Review of minibinder mutants against a Caudoviricetes helix-turn-helix protein

The target was a helix-turn-helix DNA binding domain protein from unclassified Caudoviricetes.

Target sequence: MPAGSVEDKADWEDRNWNVLVAENAELKAENRRLREQLDDPIYSIFEVAKVLEDGGYHNPHENTWDTIEFWALLHPDWWDSSLMNEEGRRHARLTRNGIMFTELGIEAAKAQYLDE

Starting minibinder: MDEPVRELVDASRRGDERAMLRAYRRIRRRAPDPDEVRDALEDLLRDYGIDFDGFEAYLDGTLDPDELDSSQLSALIFLLARVAIDAGRRLAAQ

A model of the two together, with the target as the first chain:
């Protein structure tokens, strides 16, 4: 319900706020459902960096984990504007610990940097 | 506003991605005040005509929009950088 409203209840129920509240609740419920279905492990930029370094990747001008983070940040196919799109979500997750990667994300990083 | 955070915003307004990435790297090393990062994010979103409350729908379910503070600082900084890049690219396309 809108904060601080003194409007009568019928007016509130007919306004855009009621629609937006319902849409927000539906999005939150769908997000929770998808997370409950998510069983894929996710990996930090440091873990992905180790995979690349074990595969022979080396760049003397930049830490490998910075390379991975910047690659994700700038990825041409993972973002619709500032929102991660569905393709991005197959490869990565923005978490409280920053950007993290699925196994598909690790495979994409290997394809990008290991010429494999 | 912390100098690297200000430089990120300024670089975004110029469309200068290299400067944005340099500023982002400096932000990560300094552990800025979350309030300053949030203020910078709101400034960039305002340049787009987007208020911050509308932007909270962007945050995936692993981020708590009511707790975008020091406990989520890494995510907040990444998000700021993503918005800065997007803003800079939109301005460059005009």
């Amino acid at each position: 319900m809108p904060a601080g409203s003194v409007e009568d209840k019928a007016d509130w129920e007919d306004r855009n706020w009621n629609v937006l509240v319902a849409e927000n609740a539906e999005l939150k419920a769908e997000n929770r459902r998808l997370r409950e279905q998510l069983d894929d492990p996710i990996y930090s930029i440091f873990e992905v960096a180790k995979v690349l370094e074990d595969g022979g990747y080396h760049n003397p001008h930049e830490n490998t984990w910075d390379t991975i983070e910047f690659w994700a940040l700038l990825h041409p196919d993972w973002w619709d504007s500032s929102l991660m799109n569905e393709e991005g979500r197959r490869h990565a997750r923005l978490t409280r610990n920053g950007i993290m990667f699925t196994e598909l994300g690790i495979e994409a990083a290997k394809a990008q940097y290991l010429d494999e | 506003m912390d100098e690297p955070v200000r430089e990120l915003v300024d670089a975004s307004r110029r469309g200068d991605e290299r400067a944005m990435l340099r500023a982002y790297r400096r932000i990560r090393r300094r552990a800025p005040d979350p309030d300053e990062v949030r203020d910078a994010l709101e400034d960039l979103l305002r340049d787009y005509g987007i208020d911050f409350d509308g932007f909270e729908a962007y945050l995936d379910g692993t981020l708590d929009p009511d707790e975008l503070d020091s406990s989520q600082l890494s995510a907040l900084i990444f998000l700021l950088a993503r918005v800065a890049i997007d803003a800079g690219r939109r301005l460059a396309a005009q």

All structures and binding outcomes here were predicted by computation, and none was measured.

The first mutant combined Y58I and F78W, and its predicted interface was far worse than that of the baseline, the starting design. In the binder's fourth helix, Y58 had rested on target S82 and L83, whereas I58 found no lasting partner. F78, in the fifth helix, had lain against target E69 and the hydrophobic group of L73, W79, L94 and I99. Tryptophan kept these neighbours and added A72, while binder Q72 lost target R96. Either the missing tyrosine or the bulkier ring could have been responsible.

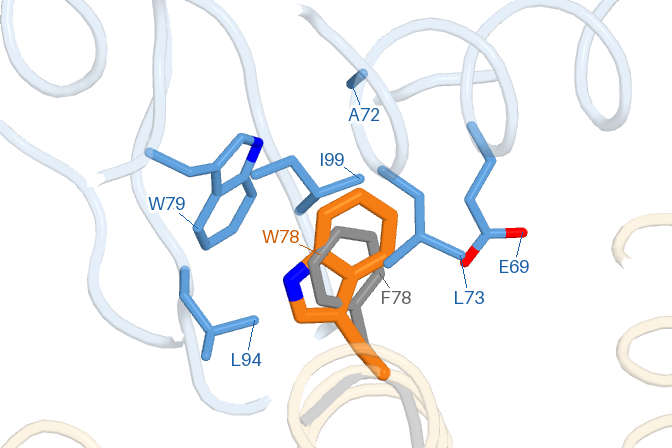
F78W with target E69, A72, L73, W79, L94 and I99, showing the old side chain in gray, the new one in orange and target residues in blue. Throughout, dashed lines are the polar contacts of just the one model drawn; a bond that most other predictions lack is treated as absent in the text.

G61E with A75L looked like a large downgrade in the modelling. At binder loop position 61, where glycine had only grazed target R35, glutamate formed a salt bridge with target R96 and a hydrogen bond to its backbone. In the fifth helix, however, A75 had fitted against target L94, and leucine merely brushed T95 and G98. Position 75 may have had room only for a small side chain, and the new charge pair was not enough to save the mutant.

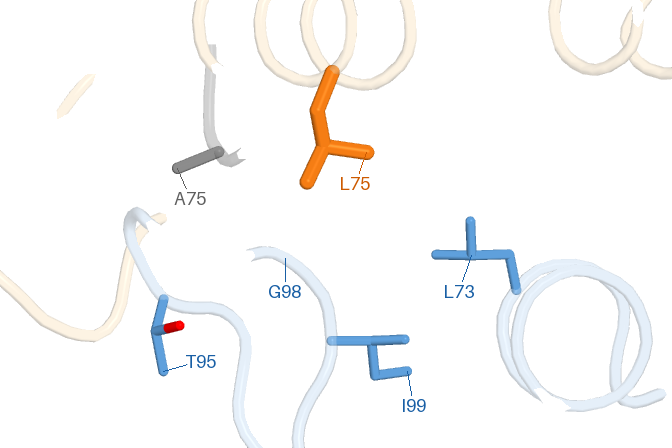
A75L with target L73, T95, G98 and I99, the old binder laid onto the new pose.

When L63Q and L79F were introduced, predicted binding declined sharply. Binder L63, in a loop, had covered target L94 and T95, but the polar glutamine held no consistent contact. In the fifth helix, L79 had also touched target L94, and phenylalanine lay against S82 and L83 instead. Binder D86 lost a hydrogen bond to target S82 as well. Both mutations withdrew a leucine from target L94, which plausibly left that greasy side chain less well buried.

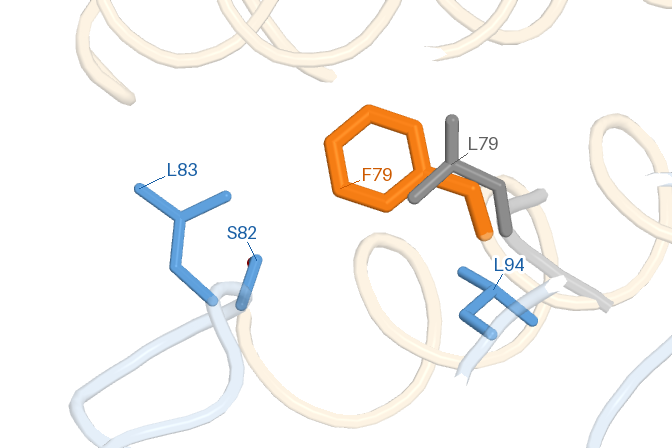
L79F with target S82, L83 and L94.

The next mutant carried F78M and R82W, and the computed outcome was a steep decline. No reliable pose emerged, so only the original contacts could be read. Binder R82, one helical turn from F78, had hydrogen bonded to the backbone of target L73 and S81 while lying along L73, W79 and S82. Tryptophan cannot reproduce arginine's reach and multiple donors, and methionine lacks the rigid, flat face of phenylalanine. Either loss might have unsettled the complex.

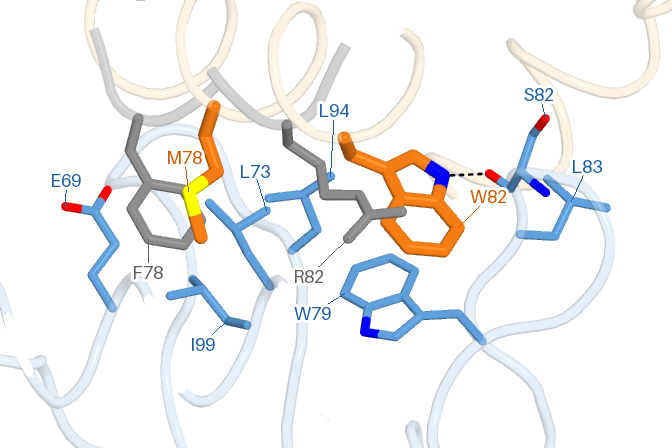
F78M and R82W with target E69, L73, W79, S82, L83, L94 and I99.

For F78E with R89Y, the modelled interface was much poorer than the baseline's. The binder could not be placed with confidence. Its R89, further along the fifth helix, had scarcely reached target L74, so there was little direct contact to lose there. F78E was the more suspect mutation, since burying a carboxylate among the target's leucines and tryptophan would be costly, although the pairing left this unproven.

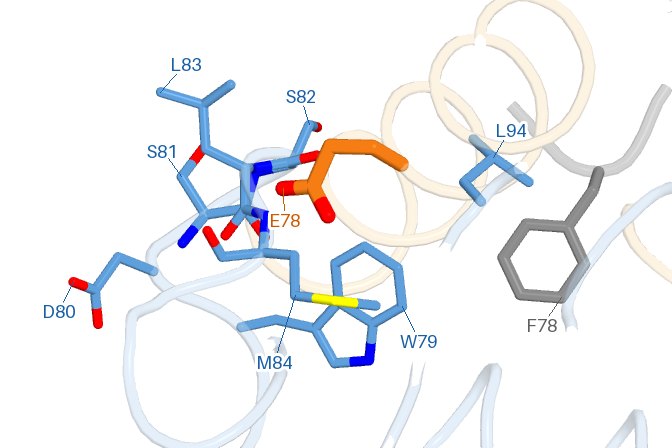
F78E with target W79, D80, S81, S82, L83, M84 and L94, the mutant laid onto the baseline's pose.

Checked computationally, E17D with R82T appeared to be a major step down. This mutant also lacked a dependable pose. E17, in the binder's second helix, had been only marginally in touch with target L74, and aspartate preserved its charge. Threonine at 82 was presumably too short to reach the target backbone that arginine had bonded. Both a bulky and a small replacement for R82 had now accompanied the loss of a clear binding mode.

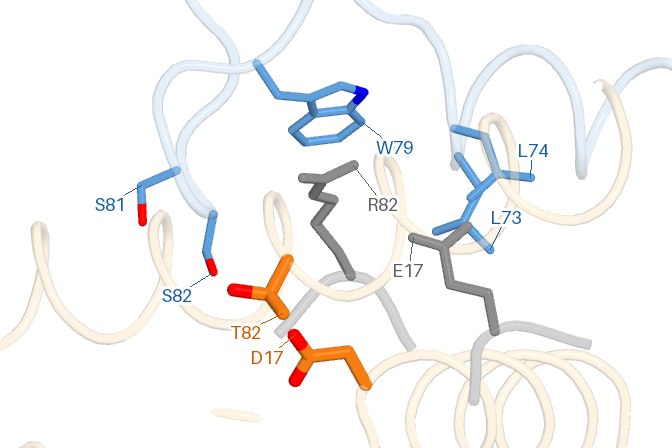
R82T and E17D with target L73, L74, W79, S81 and S82, the mutant laid onto the baseline's pose.

With A75Q and L79Y in place, expected binding fell a long way. Both binder positions had presented nonpolar side chains to target L94 from the fifth helix, and both became larger and more polar. The resulting pose was too uncertain to give new contacts. Crowding around target L94 was a reasonable guess, consistent with the earlier A75L and L79F mutants.

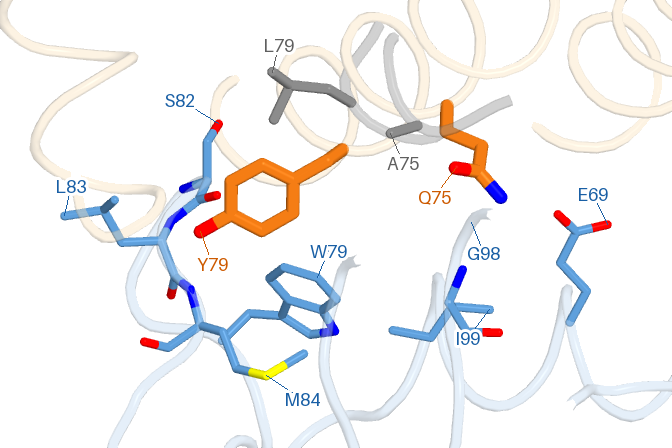
A75Q and L79Y with target E69, W79, S82, L83, M84, G98 and I99, the mutant laid onto the baseline's pose.

Another mutant paired L63A with A81S, and the predicted result was a severe loss. Again the pose was unresolved. Alanine removed most of the binder side chain that had met target L94 and T95. Serine put a hydroxyl where binder A81, in the fifth helix, had touched target L73, and it also favors helices less than alanine does. The two modest substitutions may together have thinned the nonpolar contact too far.

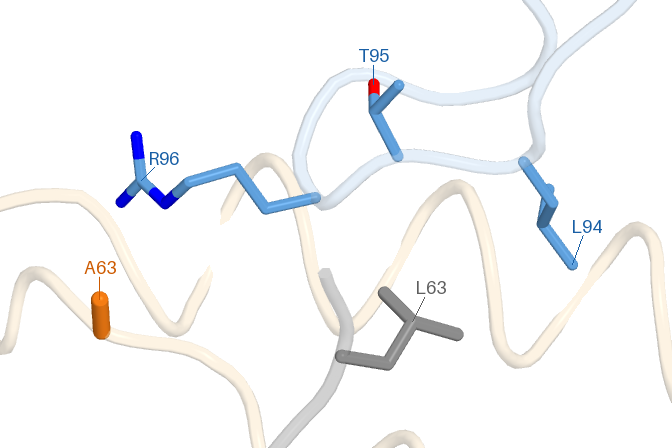
L63A with target L94, T95 and R96, the mutant laid onto the baseline's pose.

The computed interface for Y58I with L63M fell far short of the baseline's. This time binder I58 retained the tyrosine's contacts with target S82 and L83, so losing them was not an inevitable effect of Y58I. Binder M63 left target L94 and only skimmed T95. Reduced cover of L94 was again a possible cause, though Y58I had now appeared in two poor mutants and could not be cleared.

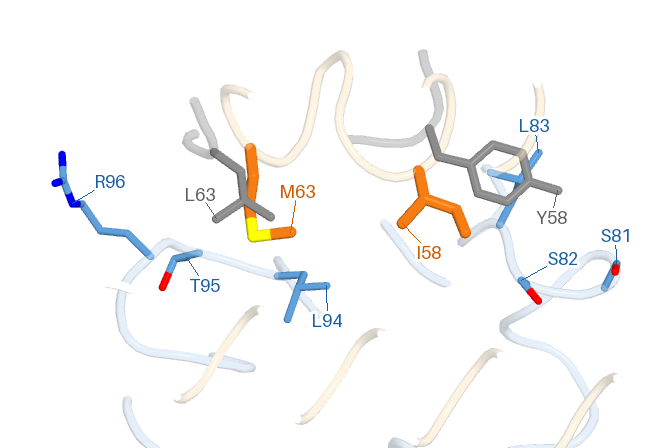
Y58I and L63M with target S81, S82, L83, L94, T95 and R96.

In silico, F78E with D86L looked like a heavy downgrade. The binder adopted a different pose, in which E78 touched only target L94. Binder D86, in the fifth helix, had hydrogen bonded to target S81 and S82, including the backbone of S82. Leucine cannot make those side-chain bonds and settled against target L74. Placing charge at a hydrophobic site and hydrocarbon at a polar one probably removed two features that had set the binder's orientation.

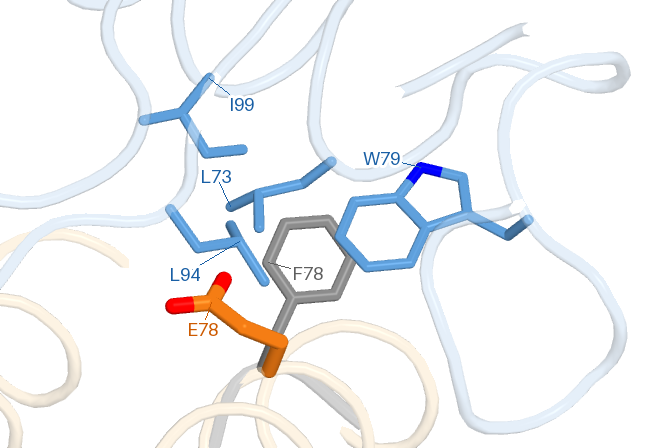
F78E with target L73, W79, L94 and I99, the old binder laid onto the new pose.

When F78L and D86E were made together, modelled binding dropped greatly. The pose shifted despite the conservative chemistry. Binder L78 still met target L73, L94 and I99 but missed W79 and E69. Binder E86 leaned on target S81 without aspartate's hydrogen bonds, and binder Q72 came away from target R96. Side-chain shape and length therefore seemed to matter at one or both positions, beyond hydrophobicity and charge.

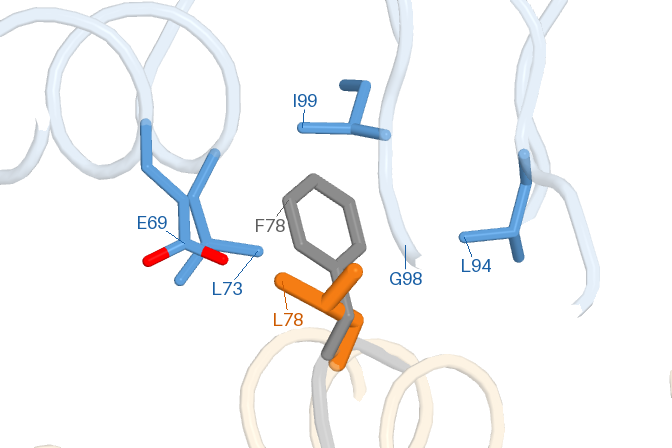
F78L with target E69, L73, L94, G98 and I99, the old binder laid onto the new pose.

The binder was next given G61D and R90Q, and the predicted effect was a large decline. Binder D61 only just reached target R96, without the salt bridge the longer glutamate had made. In the fifth helix, R90 had hydrogen bonded to target S81, while the shorter glutamine had no stable contact. Binder Y58 gained target L94, but A75 lost it, and R82 lost both its bond to the target S81 backbone and its packing on S82. R90 may have helped hold this polar cluster together, or the loop may have needed glycine's flexibility.

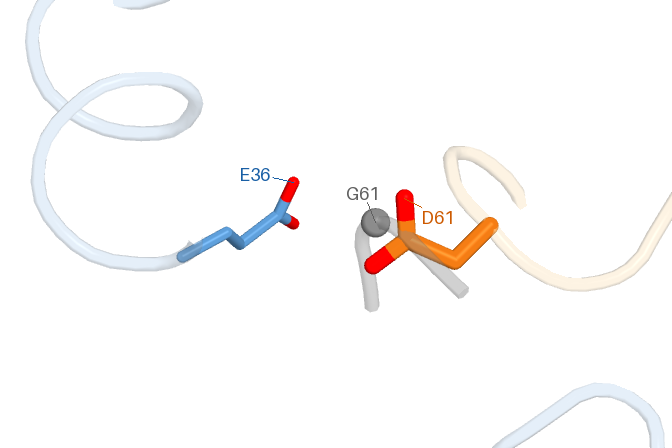
G61D with target E36, the old binder laid onto the new pose.

For L59E with S74P, the predicted interface was better than the baseline's, and this mutant became the new baseline. Binder L59, in a loop, had no regular target contact, and glutamate came only fleetingly near target R35. S74, early in the fifth helix, had hovered by target R96, N97 and G98, whereas proline packed against N97. Binder Y58 also picked up target L94. Proline can be tolerated near the start of a helix, and its rigid ring may have suited this target loop, but neither mutation was tested alone.

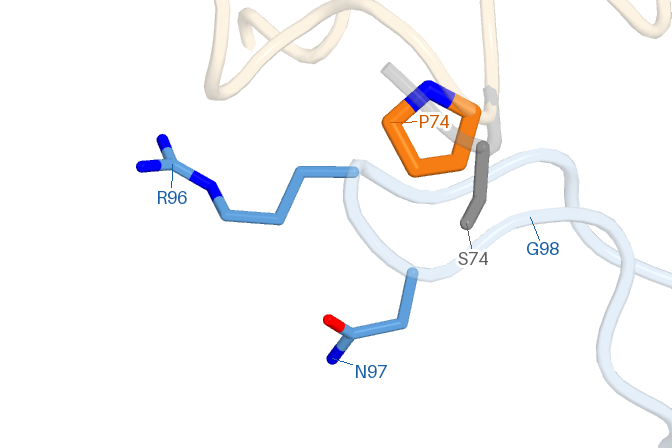
S74P with target R96, N97 and G98.

Modelled on that new baseline, L21F with L63I looked like a further upgrade, and both mutations were carried forward. In the binder's second helix, L21 had by then been touching target F70, and phenylalanine spread across D66, E69 and F70. Binder Y24 gave up target F70, but binder E17 gained packing on target L74, R18 a salt bridge with target E62, and G61 a backbone hydrogen bond to target R96. Position 63 had no persistent target contact in this background, with either leucine or isoleucine. The broader aromatic contact at 21 was the more visible explanation, although L63I could have helped by reshaping its loop.

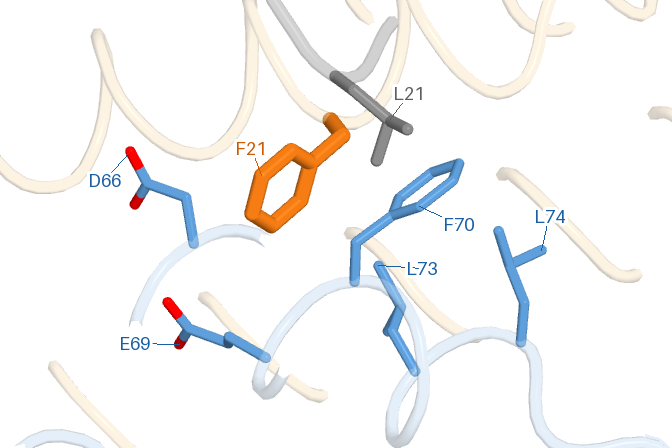
L21F with target D66, E69, F70, L73 and L74.

When A81T and D86E were added to this baseline, predicted binding declined. Binder T81 touched target L73 just as alanine had. Binder E86 kept the hydrogen bond to target S81 but not the one to S82. Binder Y24 regained target F70, while the R18 salt bridge to target E62 disappeared, along with the packing of binder F52 on target S82 and binder P74 on target R96. Glutamate's extra methylene may have spoiled the fit to the serine pair, though a branched threonine within the helix could also have contributed.

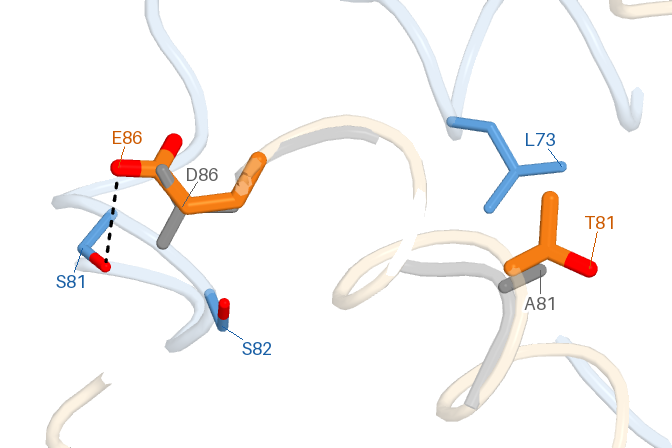
D86E and A81T with target L73, S81 and S82.

A mutant combining F55V with D86E was also computed to bind less well than the baseline. Position 55, in the binder's fourth helix, had no sustained target contact before or after. Binder E86 still rested on target S81 but bonded to neither serine. Binder F52 lost target S82 and L83, and binder R82 lost target S82. Shrinking F55 may have weakened internal support for F52. Still, all three mutants containing D86E had lost the bond to target S82 and fared worse, which suggested that aspartate was the better length.

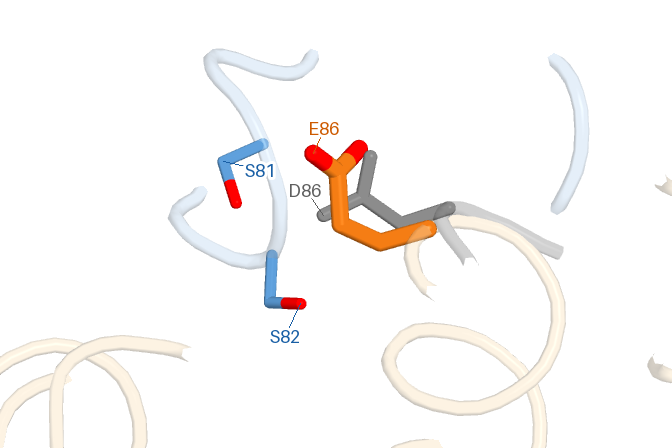
D86E with target S81 and S82.

The best design overall carried L59E and S74P followed by L21F and L63I. It was predicted to bind better than the starting design, with a confidently modelled interface.

Final sequence: MDEPVRELVDASRRGDERAMFRAYRRIRRRAPDPDEVRDALEDLLRDYGIDFDGFEAYEDGTIDPDELDSSQLPALIFLLARVAIDAGRRLAAQ

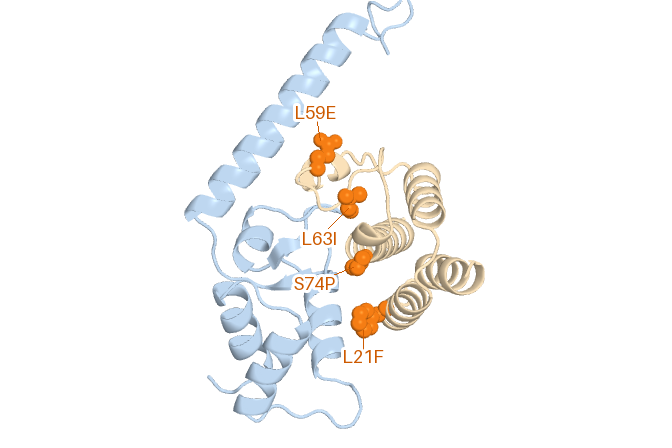
The whole final complex, with the target in pale blue, the binder in pale orange and the side chains that differ from the start as orange spheres.

The predictions favored a binder whose fifth helix covered the target's L73, W79, L94 and I99 with closely fitted nonpolar side chains. That meant phenylalanine at binder position 78, small alanines at 75 and 81, and I85 against target L73 and L74. Beside this patch, the target's S81 and S82 and nearby backbone were best served by polar groups of the right reach: the long R82 and R90 and the short D86.

Along the target helix bearing D66, E69 and F70, the models favored an aromatic F21 surrounded by positive charge, with binder R18, R25 and R28 pairing with target E62, D66 and E69 respectively, and binder Y24 hydrogen bonding to E69. The target segment from L94 to N97 was met by packing from binder Y58 and P74, hydrogen bonds from G61, T62 and S71, and a salt bridge from D69 to target R96.

The predictions argued against replacing binder F78 or R82, enlarging positions 75 and 79, making position 81 polar, lengthening D86 or shortening R90. Acidic residues at 61 and glutamine, alanine or methionine at 63 also appeared only in poorer mutants. Because every mutant carried two mutations, these preferences remained inferences, but both predicted gains came from changing the edges of the interface while leaving F78, R82 and D86 intact.